Biochemist: What surface does this 63-residue minibinder cover on its target, an ACT domain-containing protein from Anaerolineae?

The target sequence is: MTQSVLTLKLLEPVFGILKLPPTHPFPHWLANVPLYFVARTEDEFSVMCPQAVIPVGLEYSRDWRCLRVHGDLAFDEIGVAARLARPLADAVLSIFVVSTHDRDYVFVAQQDLPKAVAVYESSDFLVIK

The starting binder is: RPPRFDVTLIVFRDEGGVVVPTATVVPDVDNRELDAVLAKVDASRTDHPEKFVPFLLRIKRRN

Structure prediction before any mutation:
């Protein structure tokens, strides 16, 4: 049985990923930024955001690009994490996958983006820009 | 020469009205172990469709 085609949208921003101490207050410089991701745990306060907004002097992992699953997924959609991650892991690429209530996102390094797109487009995916 | 990965999974579960993050860190994962992590993430999304379960998954290749 052929899987349905998943459409991925390449988002315009270039993202940075930084690790802050777990007790770090919410960064005021993220106010009014329309898209970012944060995760606070016992061990860290991780931030993924457009790198252009990161203040000078902070260290971060640079030049990440984001592919967003286009359209809504039902909560009962099966195998989405594996569908997003497995092909890129087989190509030996480092990735992040972020799932929110309504959306799924895959992050890859900019240098890996052409390979990631090629891998996805050789499968049951469509990448739009 | 099969690839190896470092895997971090953070799952955000609603436990009695409070969101509780649970982090799983598994170093030096082979492809079979990676498949198991991915299956666990996907299964948790469908076990309770009325409960939102967001996650952050990092898969970092080892040299």
């Amino acid at each position: 049985m052929t899987q349905s085609v998943l459409t991925l949208k390449l988002l315009e921003p270039v993202f940075g990923i930084l690790k802050l101490p777990p007790t770090h207050p919410f960064p005021h410089w993220l106010a009014n930024v329309p898209l970012y991701f944060v995760a606070r745990t016992e061990d860290e306060f991780s931030v993924m955001c457009p790198q252009a907004v990161i203040p000078v002097g902070l260290e971060y992992s640079r030049d990440w690009r984001c592919l967003r699953v286009h359209g809504d997924l039902a909560f009962d959609e099966i195998g989405v994490a594996a569908r997003l991650a497995r092909p890129l892991a087989d190509a030996v690429l480092s990735i992040f996958v972020v799932s929110t209530h309504d959306r799924d996102y895959v992050f890859v390094a900019q240098q890996d983006l052409p390979k990631a797109v090629a891998v996805y487009e050789s499968s049951d995916f469509l990448v739009i820009k | 020469r099969p690839p190896r990965f470092d895997v971090t999974l953070i799952v955000f579960r609603d436990e009695g009205g409070v969101v509780v993050p649970t982090a799983t860190v598994v170093p030096d994962v082979d492809n079979r172990e990676l498949d198991a992590v991915l299956a666990k993430v996907d299964a948790s999304r469908t076990d309770h469709p009325e409960k939102f379960v967001p996650f952050l998954l990092r898969i970092k290749r080892r040299n």

Structural biologist: It covers a helix and a neighboring strand. The binder's helix lies against the target helix running from V80 to A89, while its third strand pairs with the backbone of target I95, V97 and S99. Its first strand reaches target A39 and T41. All structures and outcomes here are computed predictions, with nothing measured at the bench.

Biochemist: Take each variant against the best design so far. What does N31W do?

Structural biologist: It ranks worse than the start. N31, in the binder's helix, hydrogen-bonds to target R86. Tryptophan lacks the amide oxygen that can accept such a bond, which may matter, but the variant has no reliable docking geometry to inspect.

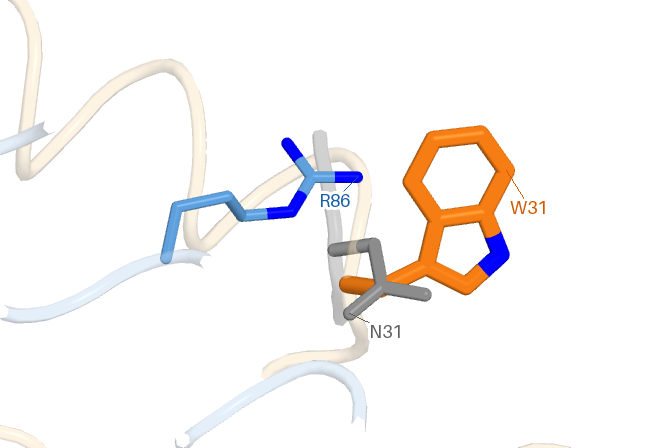
N31W beside target R86, with the old side chain gray, the new one orange and target residues blue. The close-ups each come from a single predicted structure, whose polar contacts are dashed; the description keeps to bonds found in a majority of the models.

Biochemist: And D42F, further along that helix?

Structural biologist: That swap is expected to reduce affinity greatly. Binder D42 rests on target G79 and A81 and hydrogen-bonds to the backbone of V80, A81 and A82, where the target helix begins. Exposed backbone NH groups generally suit a small polar partner, so a bulky nonpolar ring probably fits poorly. Its actual placement is uncertain.

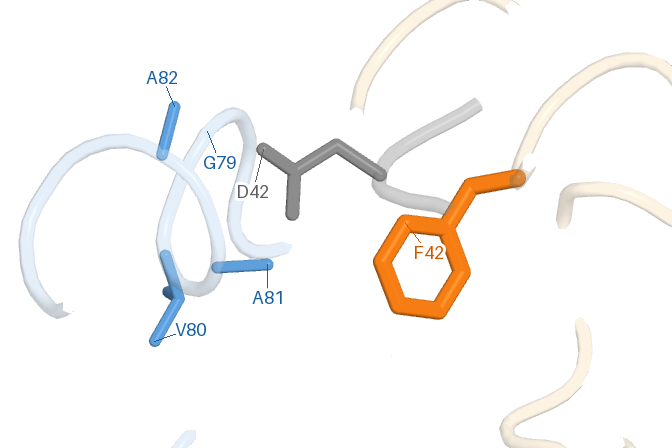
D42F laid onto the earlier design's pose, with target G79, V80, A81 and A82.

Biochemist: How about L57F in the third strand?

Structural biologist: This variant ranks worse. Binder L57 pairs with target V97 through backbone hydrogen bonding. Phenylalanine could make the same bond, so I suspect its larger ring is hard to accommodate, though the modelled complex is too uncertain to show that.

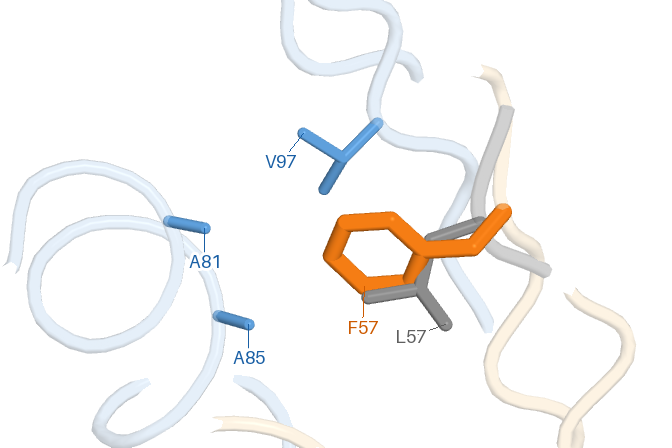
L57F with target A81, A85 and V97.

Biochemist: What happens with F55D?

Structural biologist: It is expected to reduce affinity. Binder F55 lies against target V97 and S99 and pairs with the S99 backbone. Aspartate replaces a broad nonpolar surface with a charge that is costly to bury. That is a plausible cause, although the new contacts cannot be assigned.

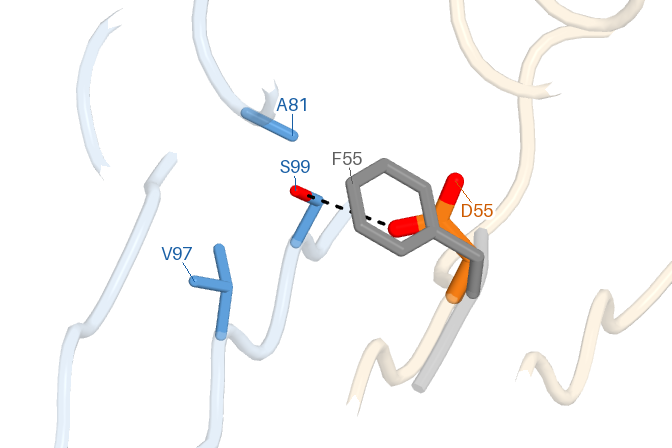
F55D with target A81, V97 and S99.

Biochemist: And R61P, near the end of that strand?

Structural biologist: It ranks far better and becomes the best design so far. Binder R61 touches target V92 and makes a backbone hydrogen bond to S94. Proline gives up that bond but nestles against the target loop at V92, L93 and S94, and binder L38 gains contact with target A81. A compact residue may suit this loop better than a long, charged one.

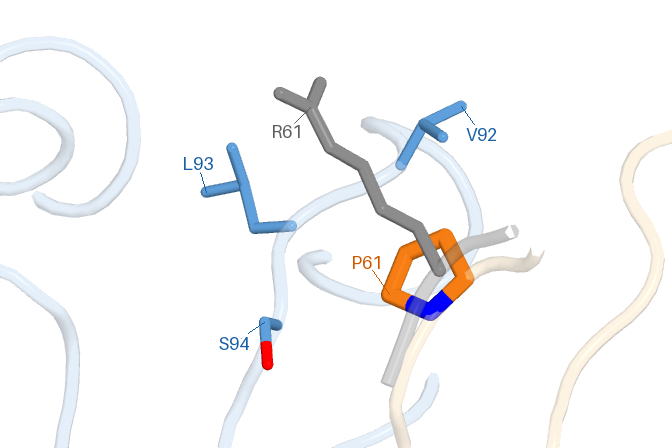
R61P with target V92, L93 and S94.

Biochemist: With P61 in place, what does F55R+I59Y do?

Structural biologist: The pair ranks far worse. Binder F55 and I59 both combine strand pairing with side-chain packing, F55 against target V97 and S99, and I59 against target I95. One swap adds charge and the other bulk. No dependable arrangement emerges, and this variant cannot separate their effects.

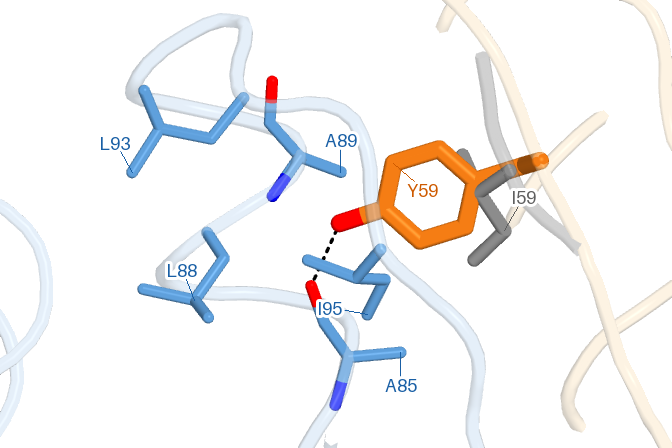
I59Y with target A85, L88, A89, L93 and I95.

Biochemist: What about P54G+R58H?

Structural biologist: Together they are expected to enhance affinity, and both are carried forward. In the binder's third strand, glycine only grazes target S99 and T100, much as proline does, and histidine keeps arginine's contact with target F96. Elsewhere, binder V53 gains backbone pairing with target H101, and binder P21 meets target T41. Binder L38 trades target A81 and A85 for R86, while binder F52 leaves target S99. Glycine's flexibility might let the strand pairing extend, but neither swap can be credited alone.

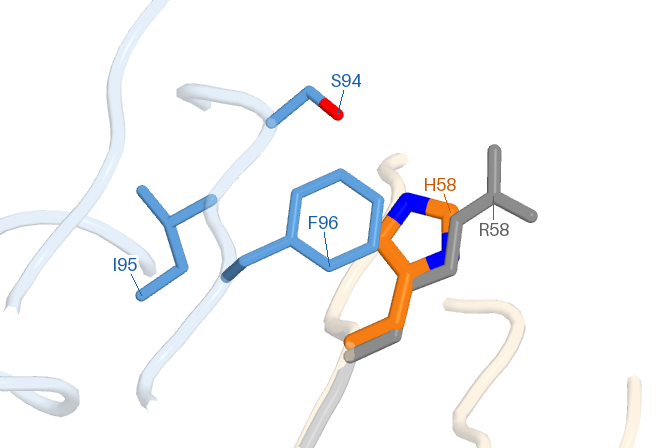
R58H with target S94, I95 and F96.

Biochemist: How does V53Q fare?

Structural biologist: It ranks about the same, so valine stays. Either residue at binder position 53 pairs with target H101 through the backbone, which probably explains why the side chain matters little.

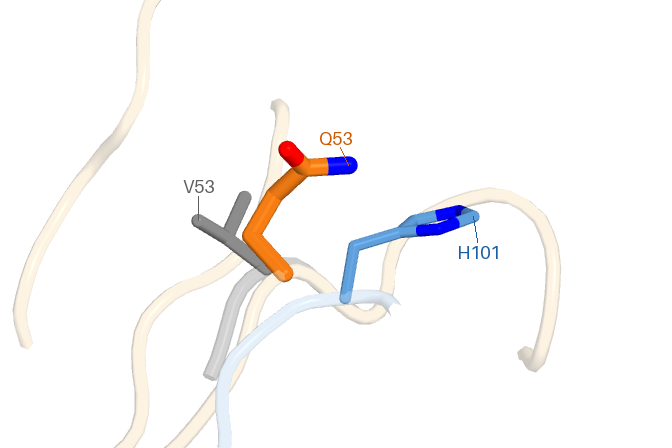
V53Q with target H101.

Biochemist: And D42N?

Structural biologist: Predicted affinity is essentially unchanged, and D42 is retained. Asparagine loses aspartate's hydrogen bonds to the backbone of target A81 and A82 and only brushes G79 and A82. Binder V41 also leaves target A81, but binder R45 gains hydrogen bonds to the backbone of target T100 and H101. Those may compensate; in any case, the negative charge seems dispensable when the residue stays small and polar.

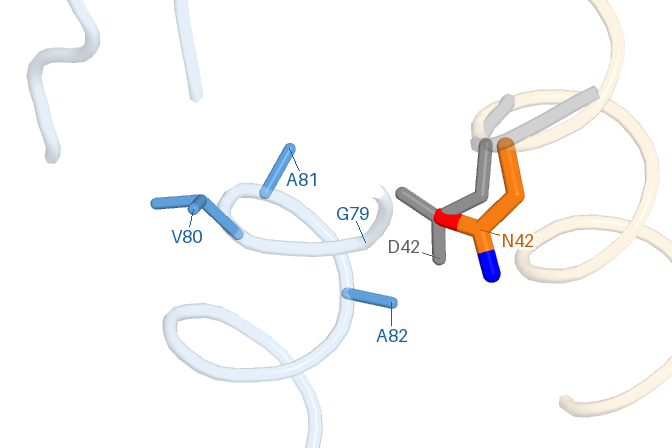
D42N with target G79, V80, A81 and A82.

Biochemist: What does I59Y do by itself?

Structural biologist: It is expected to reduce affinity sharply. Tyrosine keeps isoleucine's pairing and packing with target I95, adds packing and hydrogen bonds at target A85 and A89, and bonds through its backbone to target S94. Binder L38 regains target A85, while binder L34 loses target R86. These mostly added contacts do not explain the drop. Perhaps the ring crowds the space between the target's helix and strand.

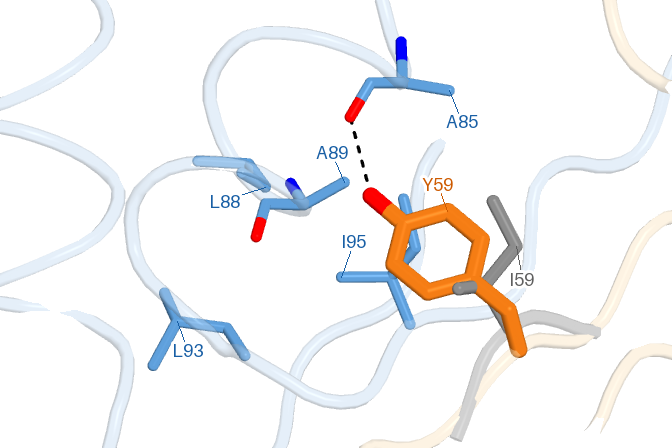
I59Y with target A85, L88, A89, L93 and I95.

Biochemist: What about A23V+V41A?

Structural biologist: This ranks better and becomes the best design so far. In the binder's second strand, A23 has no consistent partner, whereas valine reaches target T41. In the binder's helix, shortening V41 nearly removes its contact with target A81. Binder L38 shifts from target R86 to A85, and binder R45 bonds to the backbone of target T100 and H101. Added nonpolar contact, a helix with more room to settle, or both could be responsible.

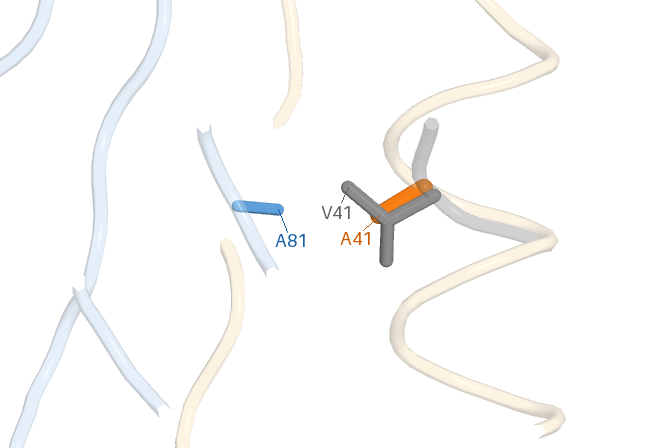
V41A with target A81.

Biochemist: From there, how does N31Q+D42L compare?

Structural biologist: It ranks worse. The longer amide at binder position 31 bonds to target D90 instead of R86. Leucine touches target G79 and A82, but its side chain cannot hydrogen-bond to the helix backbone. Binder L34 and L38 also lose their packing on the target helix, suggesting that the two swaps together unsettle how the helices meet.

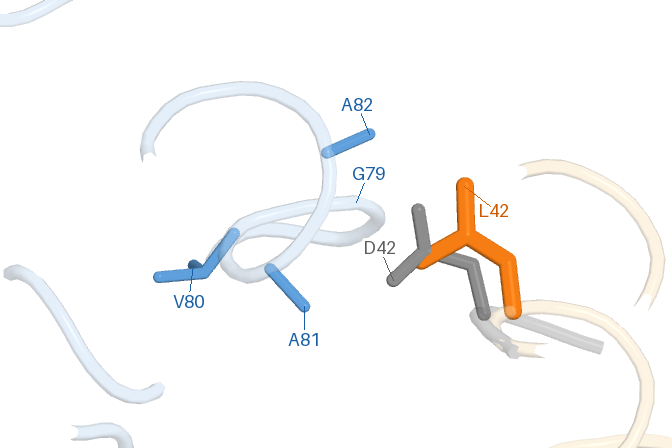
D42L with target G79, V80, A81 and A82.

Biochemist: And D42M+H58M?

Structural biologist: That combination ranks far worse. Binder M42 touches target G79, A81 and A82 without aspartate's hydrogen bonds, while M58 stays on target F96. Binder R45 loses its salt bridge to target D104, and binder L38 and F55 lose target A85 and V97, respectively. This fits a preference for polarity at binder position 42, although H58M may contribute.

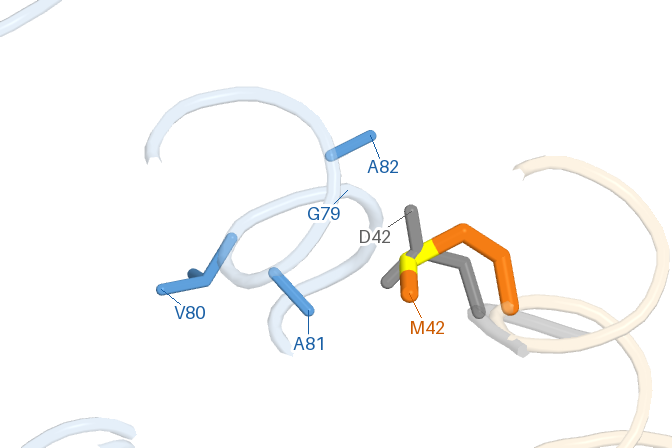
D42M with target G79, V80, A81 and A82.

Biochemist: What follows from H58R+P61A?

Structural biologist: The ranking hardly moves, and neither swap is kept. Arginine, like histidine, lies on target F96. Alanine keeps target V92 and exchanges proline's packing on L93 and S94 for a backbone hydrogen bond to S94. Binder L34 loses target R86, and binder R45 its bond to target H101. Unless the swaps offset each other, compactness at binder position 61 may matter more than proline's ring.

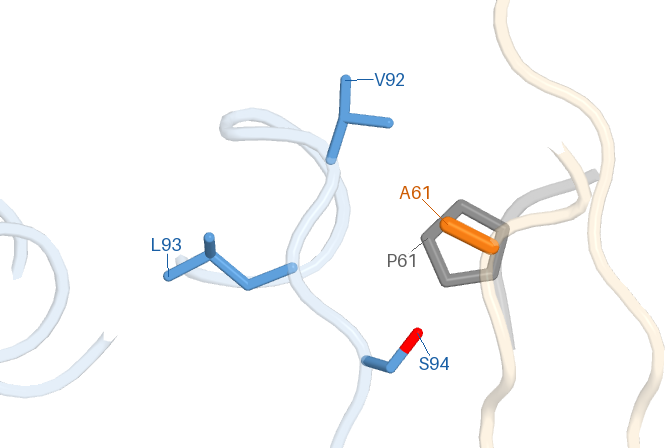
P61A with target V92, L93 and S94.

Biochemist: How about A41V+H58S?

Structural biologist: These swaps are expected to reduce affinity. Valine restores contact with target A81, and serine still touches target F96, but binder R45 loses its bonds to the backbone of target T100 and H101. Valine may shift the binder's helix, or serine may offer F96 less surface than histidine does.

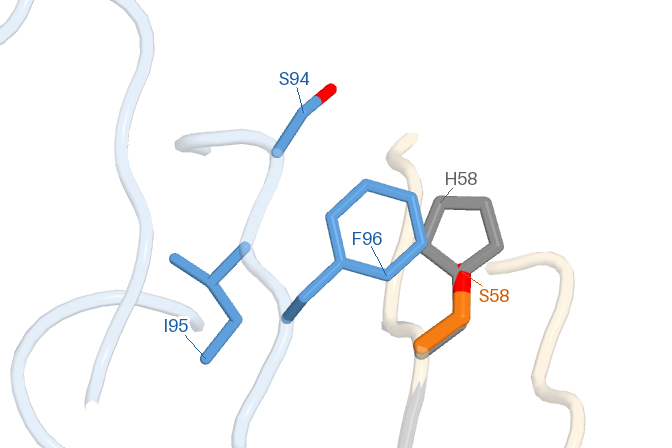
H58S with target S94, I95 and F96.

Biochemist: And L34Y+H58W?

Structural biologist: It ranks far worse. In the binder's helix, L34 leans on target R86, whereas tyrosine reaches target A89 and hydrogen-bonds to D90. Tryptophan remains on target F96. Binder L38 and I59 gain contacts with target R86 and A89, respectively, but hydrogen bonds disappear from binder N31 to target R86 and from binder R45 to target T100 and H101. Accommodating the large rings may displace those polar partners, with either swap potentially responsible.

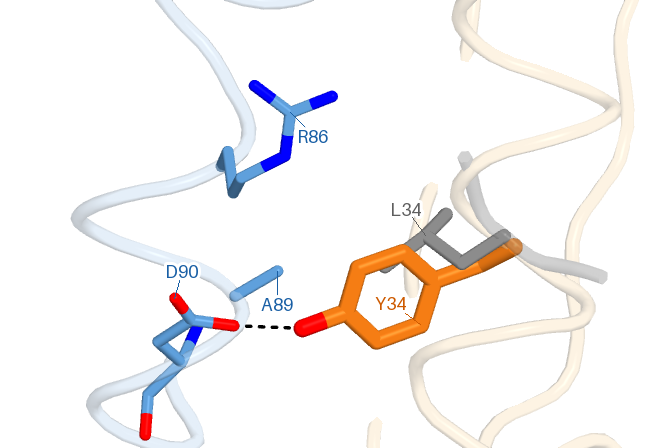
L34Y with target R86, A89 and D90.

Biochemist: What does V53Q do now that V23 and A41 are present?

Structural biologist: Expected affinity stays about level, and valine remains. This time glutamine loses the pairing with target H101 and only skims S99, T100 and H101, while binder R45 loses its bonds to that loop's backbone. The contacts do not explain why this costs so little.

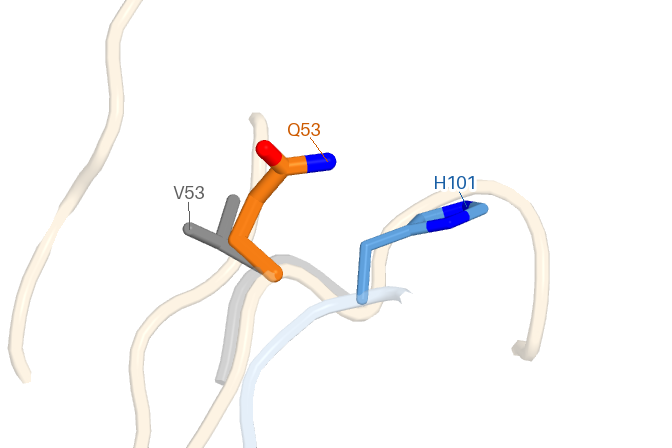
V53Q with target H101.

Biochemist: Which design is best overall?

Structural biologist: The one carrying A23V+V41A+P54G+R58H+R61P. It ranks far better than the start, and its interface is predicted with confidence.

Its sequence is: RPPRFDVTLIVFRDEGGVVVPTVTVVPDVDNRELDAVLAKADASRTDHPEKFVGFLLHIKPRN

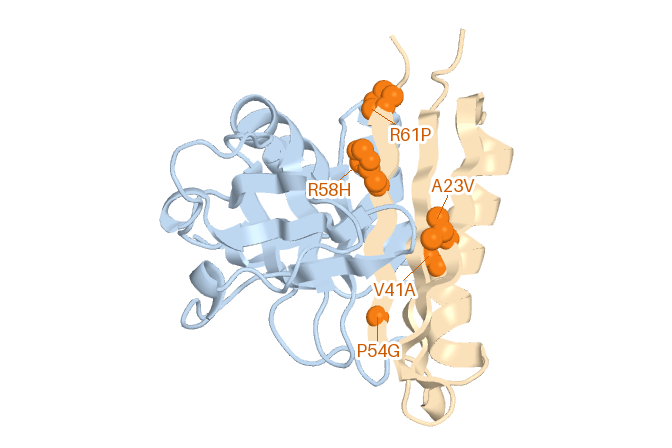
The whole final complex, with the target pale blue, the binder pale orange and side chains that differ from the start as orange spheres.

Biochemist: So what does this target want from a binder?

Structural biologist: The predictions favor a strand that pairs with target H101, S99, V97 and I95 through binder V53, F55, L57 and I59. Binder position 53 tolerates glutamine, but the others do best with their existing nonpolar side chains. A compact residue at binder position 61 suits the target loop around V92. Binder G54 with H58, which lies on target F96, is favored as a pair, as is V23, on target T41, with a small A41.

Along the target helix, they favor a small polar residue at binder position 42, leucines at 34 and 38, and binder N31 and D35 as polar partners for target R86. Binder R45 adds a salt bridge to target D104.

They disfavor large nonpolar residues at binder position 42, charge at 55, and aromatic replacements at 31, 57 and especially 59, where extra contacts come with much lower predicted affinity.